The target is a response regulatory domain-containing protein from an unclassified member of the Nitrososphaerota.

Target sequence: MPRKKNILLIDPAPAASYMITMILKLNNFDVMPYSDPELAFSDFQKGVYDLILVDLEMKGINGFELYKRMRQIDDKVSVCFMTVLREKHLNEFKSSFPTFPSTRLVEKPVGTEDLLEILRLNLVDSE

Starting minibinder sequence: DDDDEEFKAFIEDLAYAARQLMEDLKKRDDVSEELLEAVEELYDKALEVKRNPKDPDDGKEELPELADRLFDAIEEYLEKKDDDDDDD

Predicted structure:
């Protein structure tokens, strides 16, 4: 029986945070939700999480920049970004990070099947 | 009109997520009727707010309360699930 994966959820939208947390818990994930990205970073510790699920567009901070700072603390943690980005923001993102795999992007509104599939692809069981 | 569009998008996201959660819960054999009622209540209220946007204060006050009740019911369900699964 595989260990439960521990997800750090960073999404300042309360409804999305509640619903995503519920979906993940119902599907055998442990989840630590944060609505405040500064608090999430302040609390972040190496080795606690298997994956960071973070909103790419947060007020005052770019989710990708937050992830890069967290990677300086834990270089083994995986990431998936949630986004409502329209074409122009995606082009800017791809220009800045041309090798970032699209399989790490979750498009909002978040559907259960799509979310779980993306997480499964980006989480590797220890074998 | 931009604020109205953001609220409409928020309500659409909430209704969509509630439906997704309701469908997941209905697949399970061990979900209480109380839990199903909680998710249905949230879903129905989100649809009501979507159809009647002229009274947005009702949705702003009631929807968070319904979401909290659902969250509590799900946590209770998960605690029972852990006990039945004979954790480590």
């Amino acid at each position: 029986m595989p260990r439960k994966k521990n997800i750090l959820l960073i999404d300042p939208a309360p409804a999305a945070s509640y619903m995503i947390t519920m979906i993940l818990k119902l599907n055998n994930f442990d989840v630590m939700p944060y609505s405040d990205p500064e608090l999430a970073f302040s609390d972040f510790q190496k080795g606690v999480y298997d994956l960071i699920l973070v909103d790419l567009e947060m007020k005052g901070i770019n989710g990708f920049e937050l992830y890069k700072r967290m990677r300086q603390i834990d270089d083994k943690v995986s990431v998936c970004f949630m986004t409502v980005l329209r074409e122009k923001h995606l082009n800017e993102f791809k220009s800045s990070f041309p090798t970032f795999p699209s399989t790490r992007l979750v498009e909002k509104p978040v559907g259960t099947e799509d979310l779980l599939e993306i997480l499964r692809l980006n989480l590797v069981d220890s074998e | 009109d931009d604020d109205d569009e953001e609220f409409k998008a928020f309500i659409e996201d909430l209704a969509y997520a509630a439906r997704q959660l309701m469908e997941d819960l209905k697949k399970r054999d061990d979900v209480s009727e109380e839990l199903l009622e909680a998710v249905e209540e949230l879903y129905d209220k989100a649809l009501e707010v979507k159809r009647n946007p002229k009274d947005p204060d009702d949705g702003k006050e009631e929807l968070p309360e319904l979401a909290d009740r659902l969250f509590d019911a799900i946590e209770e369900y998960l605690e029972k699930k852990d006990d039945d699964d004979d954790d480590d």

Every structure and binding outcome described here is computed, and none has been measured.

Round 1 makes the substitution L78W in the binder's third helix, and predicted binding is weaker. Leu78 rests against the target's Lys25 and Leu26, whereas the tryptophan variant cannot be placed reliably on the target. The indole ring may be too bulky here. The starting design remains the running best.

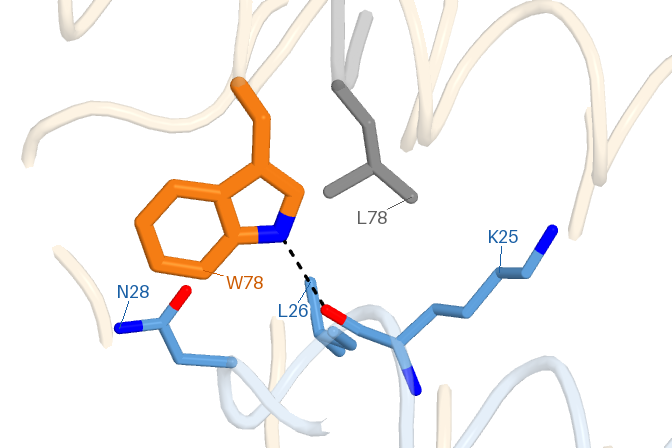
L78W beside target Lys25, Leu26 and Asn28, with the old side chain in gray, the new one in orange and target residues in blue. In every panel, a dashed line is a polar contact in that particular model; the text follows the consensus of the predictions, so the two can differ.

With F10E in the first helix, round 2 sees predicted affinity rise sharply. Phe10 lies against target Ala15, while Glu10 only grazes target Ala13; elsewhere, binder Phe71 gains contact with target Lys25. These modest changes hardly explain so large a gain, though a polar side chain may suit the spot better than a ring. F10E is carried forward.

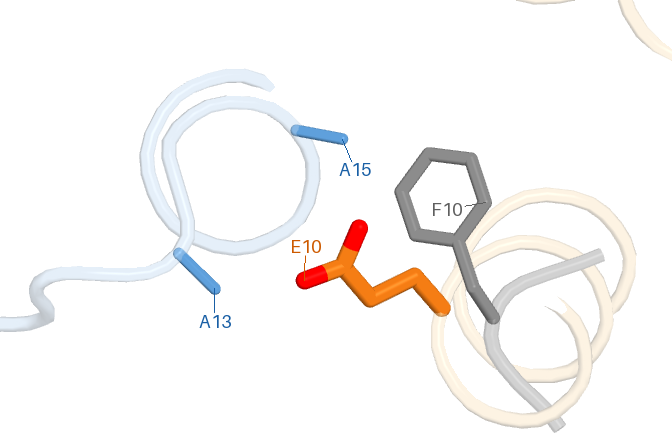
F10E with target Ala13 and Ala15.

Round 3 combines E10D and R28Q, and the variant is far inferior by the score. Aspartate shortens the acidic side chain near target Ala13, and glutamine replaces a loop arginine that touches target Leu26 and hydrogen-bonds to its backbone. No dependable complex emerges, and the two effects cannot be separated.

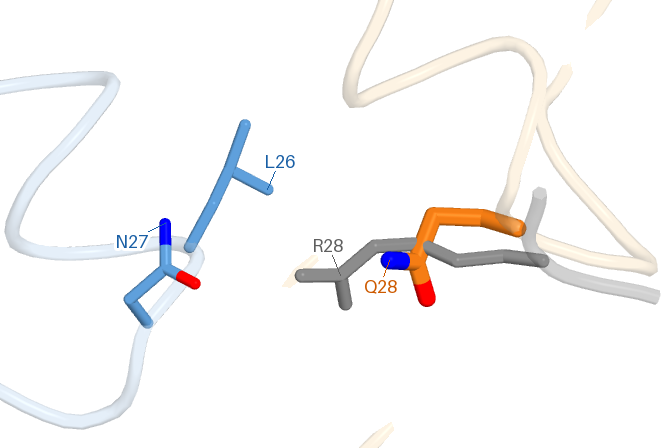
R28Q with target Leu26 and Asn27.

Y16K, in round 4, is predicted to be harmful. Binder Tyr16, in the first helix, covers the target loop at Pro109, Val110 and Gly111, but lysine reaches only Pro109. Binder Leu21 also shifts its contact from target Ile23 to Leu26. In this design, the slender lysine apparently covers too little of the loop to replace the ring.

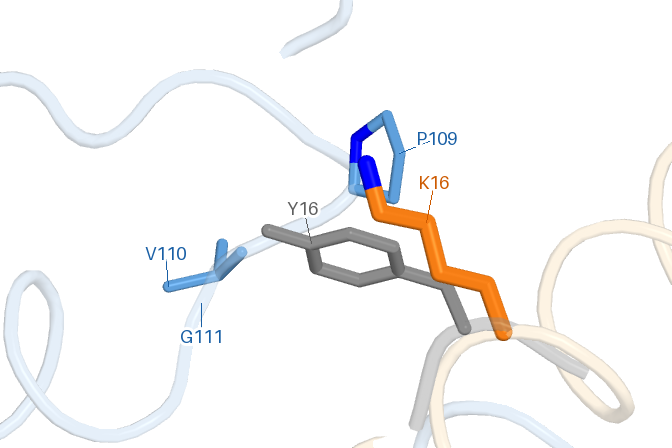
Y16K with target Pro109, Val110 and Gly111.

Round 5 introduces D13H, one helical turn away, and computed binding goes up. Asp13 only brushes target Pro109. Histidine fits against target Ala16, Lys108, Pro109 and Val110 and hydrogen-bonds to the Val110 backbone, so the gain plausibly comes from a ring that offers both a flat surface and a polar nitrogen. Binder Glu10 now engages target Ala13 and Ala15, although binder Asp24 loses its hydrogen bond to target Asn27. The running best now carries F10E and D13H.

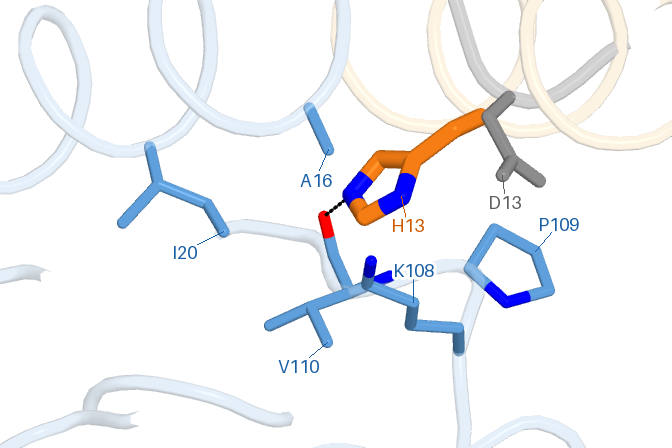
D13H with target Ala16, Ile20, Lys108, Pro109 and Val110.

When round 6 pairs L14F with R28H, predicted affinity falls steeply. Binder Leu14 sits on target Ala15 and Met19, and binder Arg28 bonds to the backbone of target Leu26. With rings at both positions, the binding mode becomes uncertain. Crowding near Met19, loss of the arginine's reach, or both could be responsible.

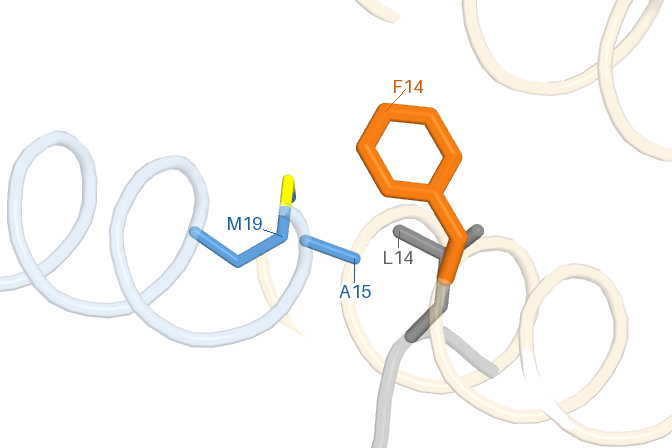
L14F with target Ala15 and Met19.

Round 7 tests Y16K together with L21F, and predicted binding is much weaker. In the running best, Tyr16 covers the target loop and also hydrogen-bonds to target Asp114, while Leu21, further along the first helix, nestles among target Met19, Met22 and Ile23. The variant alters both patches and finds no convincing placement, so this round alone cannot apportion the loss.

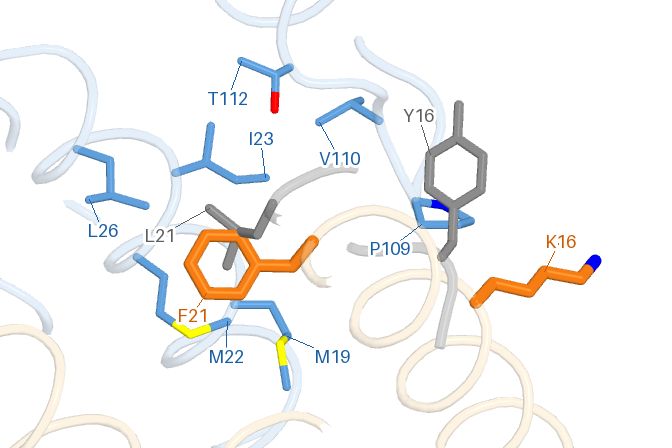
L21F and Y16K with target Met19, Met22, Ile23, Leu26, Pro109, Val110 and Thr112.

L21F alone, in round 8, is predicted to be very harmful. Phenylalanine touches the same target residues as leucine (Met19, Met22 and Ile23), but Leu42 in the binder's second helix loses contact with Met19. The rigid ring may disturb the fit around that methionine, which suggests that shape matters here as well as hydrophobicity.

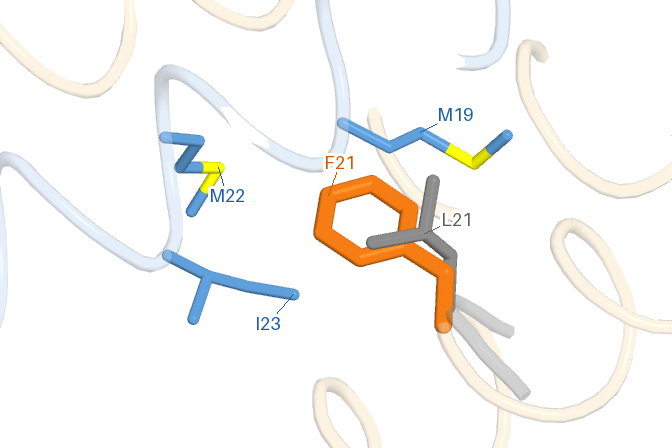
L21F with target Met19, Met22 and Ile23, the old binder being overlaid on the new pose.

Round 9 applies Y16K by itself to the design containing His13, and computed binding goes down markedly. Lysine again touches only target Pro109, giving up Val110, Gly111 and the hydrogen bond to Asp114. Binder His13 also loses target Lys108, and binder Gln20 its bond to the backbone of target Glu113. In this setting, the tyrosine seems to help hold its neighbors against the loop.

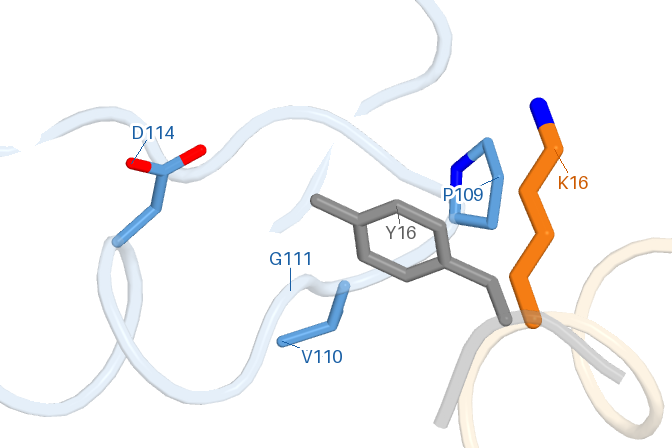
Y16K with target Pro109, Val110, Gly111 and Asp114.

Q20E and D24A enter the first helix together in round 10, giving a design far inferior by the score. Gln20 touches target Gly111 and hydrogen-bonds to the backbones of Thr112 and Glu113, whereas Glu20 bonds only to Thr112. Ala24 loses the aspartate's faint contact with target Asn27 and Thr112. Binder His13 and Tyr16 also let go of target Val110 and Asp114, respectively. A new negative charge near the target's Glu113 and Asp114 may be unfavorable, but neither substitution is tested alone.

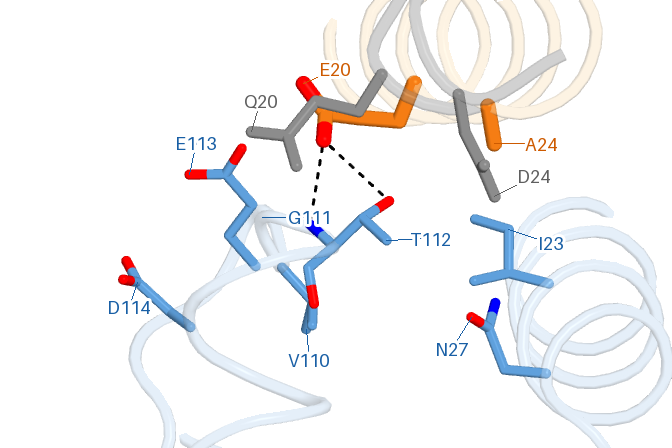
Q20E and D24A with target Ile23, Asn27 and the stretch from Val110 to Asp114.

In round 11, F71K makes predicted affinity fall a long way. Phe71, in the third helix, spans target Tyr18, Met22 and Lys25. Lys71 keeps only Tyr18, adding a hydrogen bond through its own backbone, and across the interface binder His13 and Tyr16 lose their bonds to target Val110 and Asp114. A flexible, charged chain is probably a poor cover for this largely nonpolar patch.

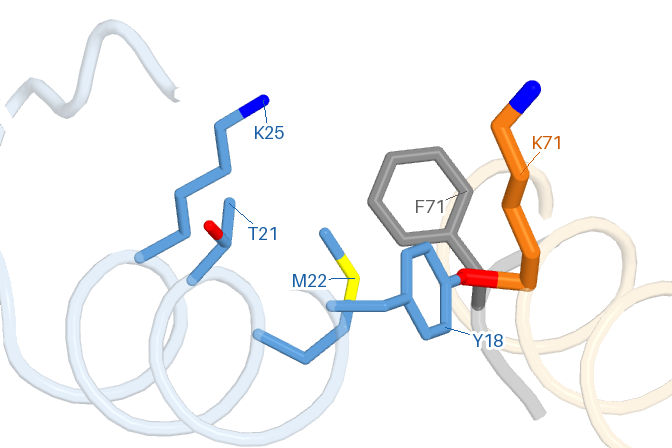
F71K with target Tyr18, Thr21, Met22 and Lys25.

Round 12 brings L21R, and predicted binding is far weaker. The leucine's contacts with target Met19, Met22 and Ile23 give way to a complex that cannot be modelled with confidence. Those side chains offer a charge no partner. Taken with L21F, the result suggests that the position needs a nonpolar residue of moderate size.

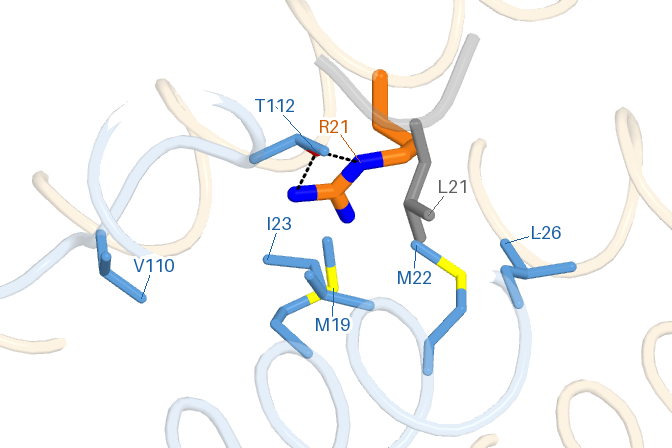
L21R with target Met19, Met22, Ile23, Leu26, Val110 and Thr112.

The pairing of E5K and D68F in round 13 is inferior by the score. Binder position 5 has no lasting contact with the target in either form. In the third helix, Phe68 trades the aspartate's hydrogen bond to target Tyr18 for packing against it. Binder Glu10 and His13 lose target Ala15 and Ala16, respectively, and binder Glu6 approaches the like-charged target Glu57. This shift may contribute to the loss, but it cannot be assigned to either substitution.

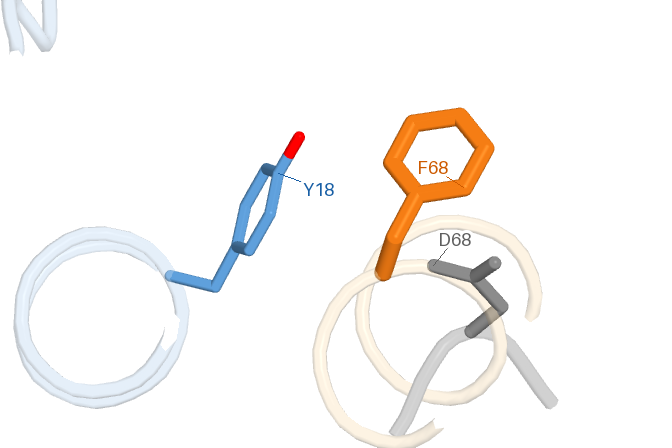
D68F with target Tyr18.

Round 14 places L70W in the third helix, and computed binding drops substantially. Leu70 touches target Met22, and tryptophan extends to Met19 as well. However, binder Tyr16 loses its bond to target Asp114, and binder Gln20 its bonds to the backbones of target Thr112 and Glu113. The larger side chain may be too much for the space beside the methionines, altering how the binder sits.

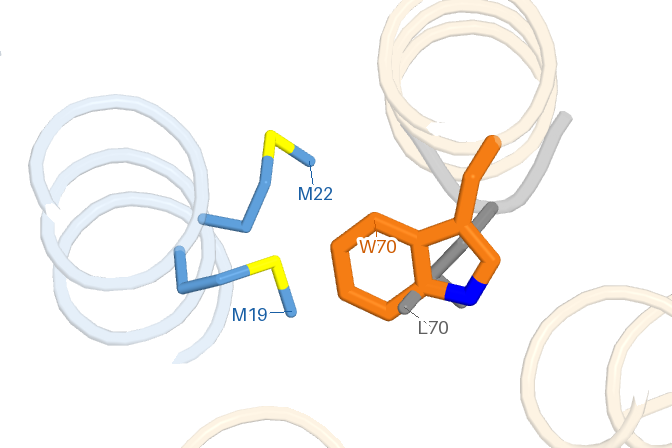
L70W with target Met19 and Met22.

L14I with L78Q, in round 15, is predicted to be harmless, though no better than the running best. Ile14 keeps target Ala15 but loses Met19. Gln78 preserves the leucine's packing on target Lys25 and Leu26 and adds hydrogen bonds to their backbones, while binder Asp82 forms a salt bridge with target Lys4. Gains and losses may cancel, or both substitutions may be nearly neutral. Neither is retained.

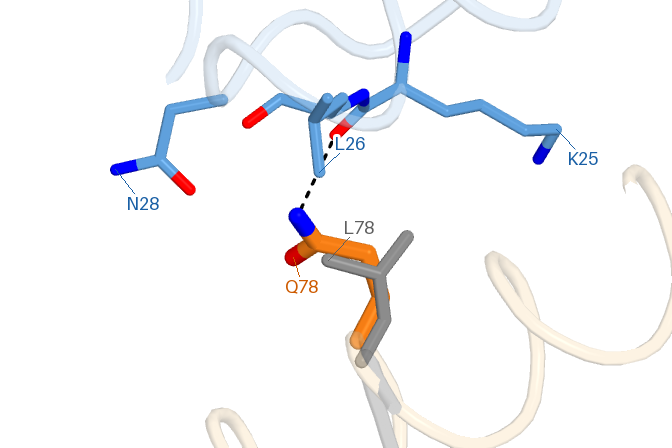
L78Q with target Lys25, Leu26 and Asn28.

Round 16 makes R28A, and predicted affinity falls drastically. Alanine's side chain cannot supply the arginine's hydrogen bond to the backbone of target Leu26, and the binder has no reliable position on the target. This lone substitution suggests that the long, positively charged donor matters, consistent with the paired variants containing glutamine or histidine here.

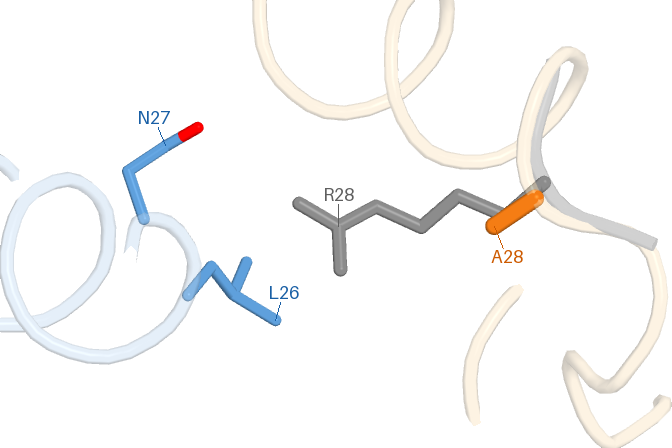
R28A with target Leu26 and Asn27, the variant being overlaid on the earlier design's pose.

A17L and D68K are combined in round 17, and the design is superior by the score. In the first helix, Ala17 touches only target Met19, whereas leucine also reaches Ile23 and Gly111, plausibly filling space between the target's helix and loop. Lys68 lies against target Tyr18 in place of the aspartate's hydrogen bond. Binder Ala9 gains target Val84, and binder Glu10 leaves target Ala13 and Ala15 for the vicinity of the like-charged Asp55 and Glu57. The gain belongs to the pair, and both join the running best.

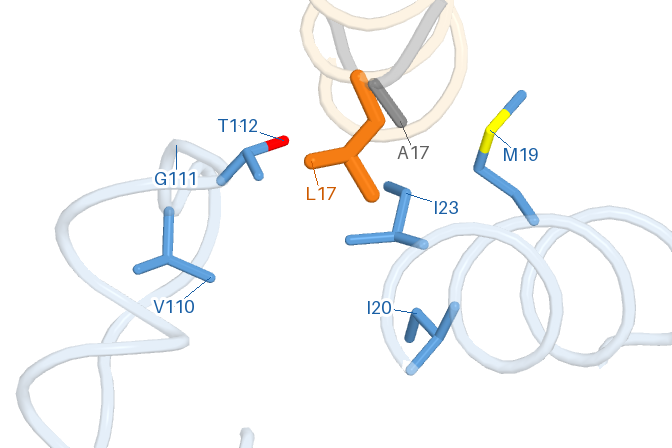
A17L with target Met19, Ile20, Ile23, Val110, Gly111 and Thr112.

With L70F in round 18, predicted binding becomes much weaker. Like tryptophan, phenylalanine adds target Met19 to the leucine's contact with Met22, and binder Leu21 also touches target Ile23. The added contacts do not explain the loss, but the shared result for both rings suggests that this space suits the smaller leucine.

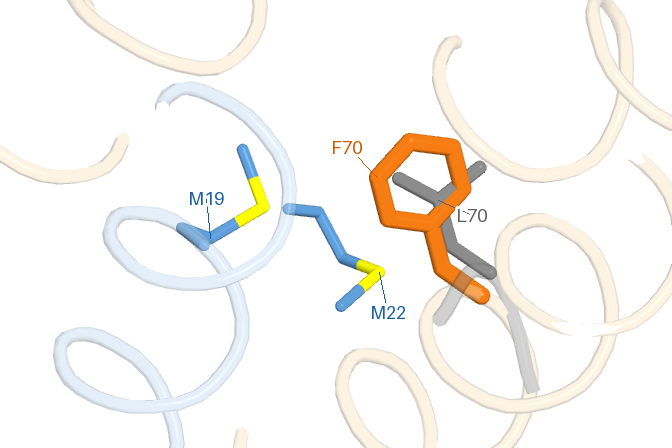
L70F with target Met19 and Met22.

Round 19 tries Y16K on the design containing Leu17 and Lys68, and computed binding is essentially unchanged. Lysine now keeps target Val110 and Gly111 and gives up Pro109, while binder Glu6 and Glu10 gain contact with target Val84. Here the tyrosine has no bond to target Asp114 to lose, and the neighboring Leu17 may help support the loop. The cost of Y16K thus appears to depend on its surroundings. Tyr16 is kept.

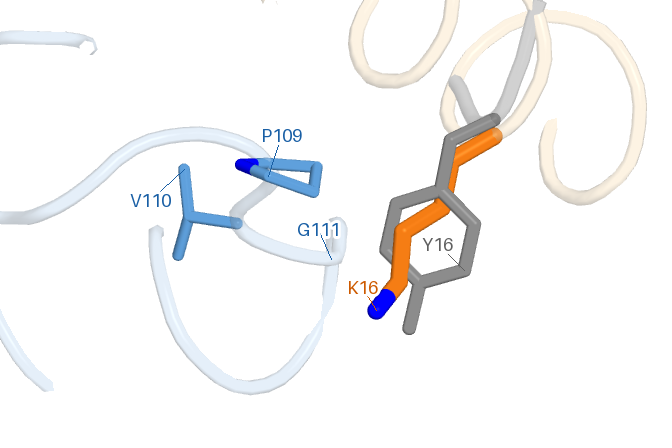
Y16K with target Pro109, Val110 and Gly111.

The best design overall is that of round 17, carrying F10E, D13H, A17L and D68K. Its predicted binding is far stronger than that of the starting design, and its interface is modelled with confidence.

Final sequence: DDDDEEFKAEIEHLAYLARQLMEDLKKRDDVSEELLEAVEELYDKALEVKRNPKDPDDGKEELPELAKRLFDAIEEYLEKKDDDDDDD

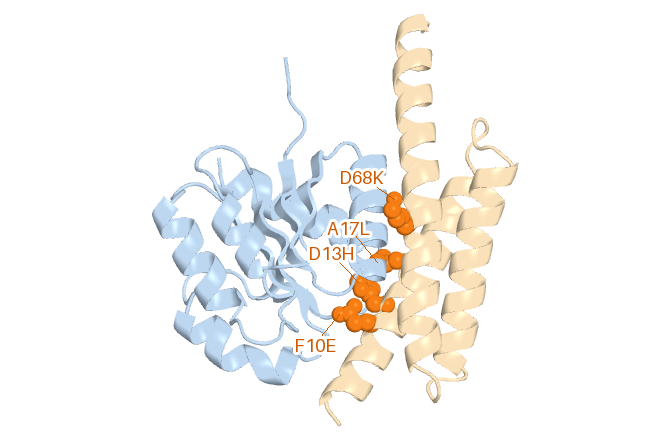
The whole final complex, with the target in pale blue, the binder in pale orange and side chains that differ from the start as orange spheres.

The predictions favor a binder that covers the target's hydrophobic helical face, from Ala15 to Leu26, with closely fitted nonpolar side chains. Binder leucines 14, 17, 21 and 42 surround target Met19, while Leu70, Phe71 and Ile74 meet Met22. Position 71 does better with its ring than with lysine, but rings at 21 and 70, and arginine at 21, are best avoided. Toward the end of this face, binder Glu75 pairs with target Lys25, and Tyr77 and Leu78 rest on Leu26. Position 78 accepts glutamine alongside L14I but disfavors tryptophan. Arginine is preferred at 28, even though it is not among the final model's contacts.

Along the target's Lys108 to Thr112 stretch, the predictions favor side chains that both pack and hydrogen-bond: histidine at binder position 13 and glutamine at 20. Tyrosine is the safer choice at 16, since lysine matches it only once Leu17 and Lys68 are present, and those two are themselves supported only as a pair. At position 10, glutamate is strongly favored over phenylalanine, and in the final model it forms a salt bridge with target Lys108 despite the nearby Asp55 and Glu57. Overall, the modelled gains come where a side chain's size and polarity suit its patch, and bulk that merely touches more of the target is to be avoided.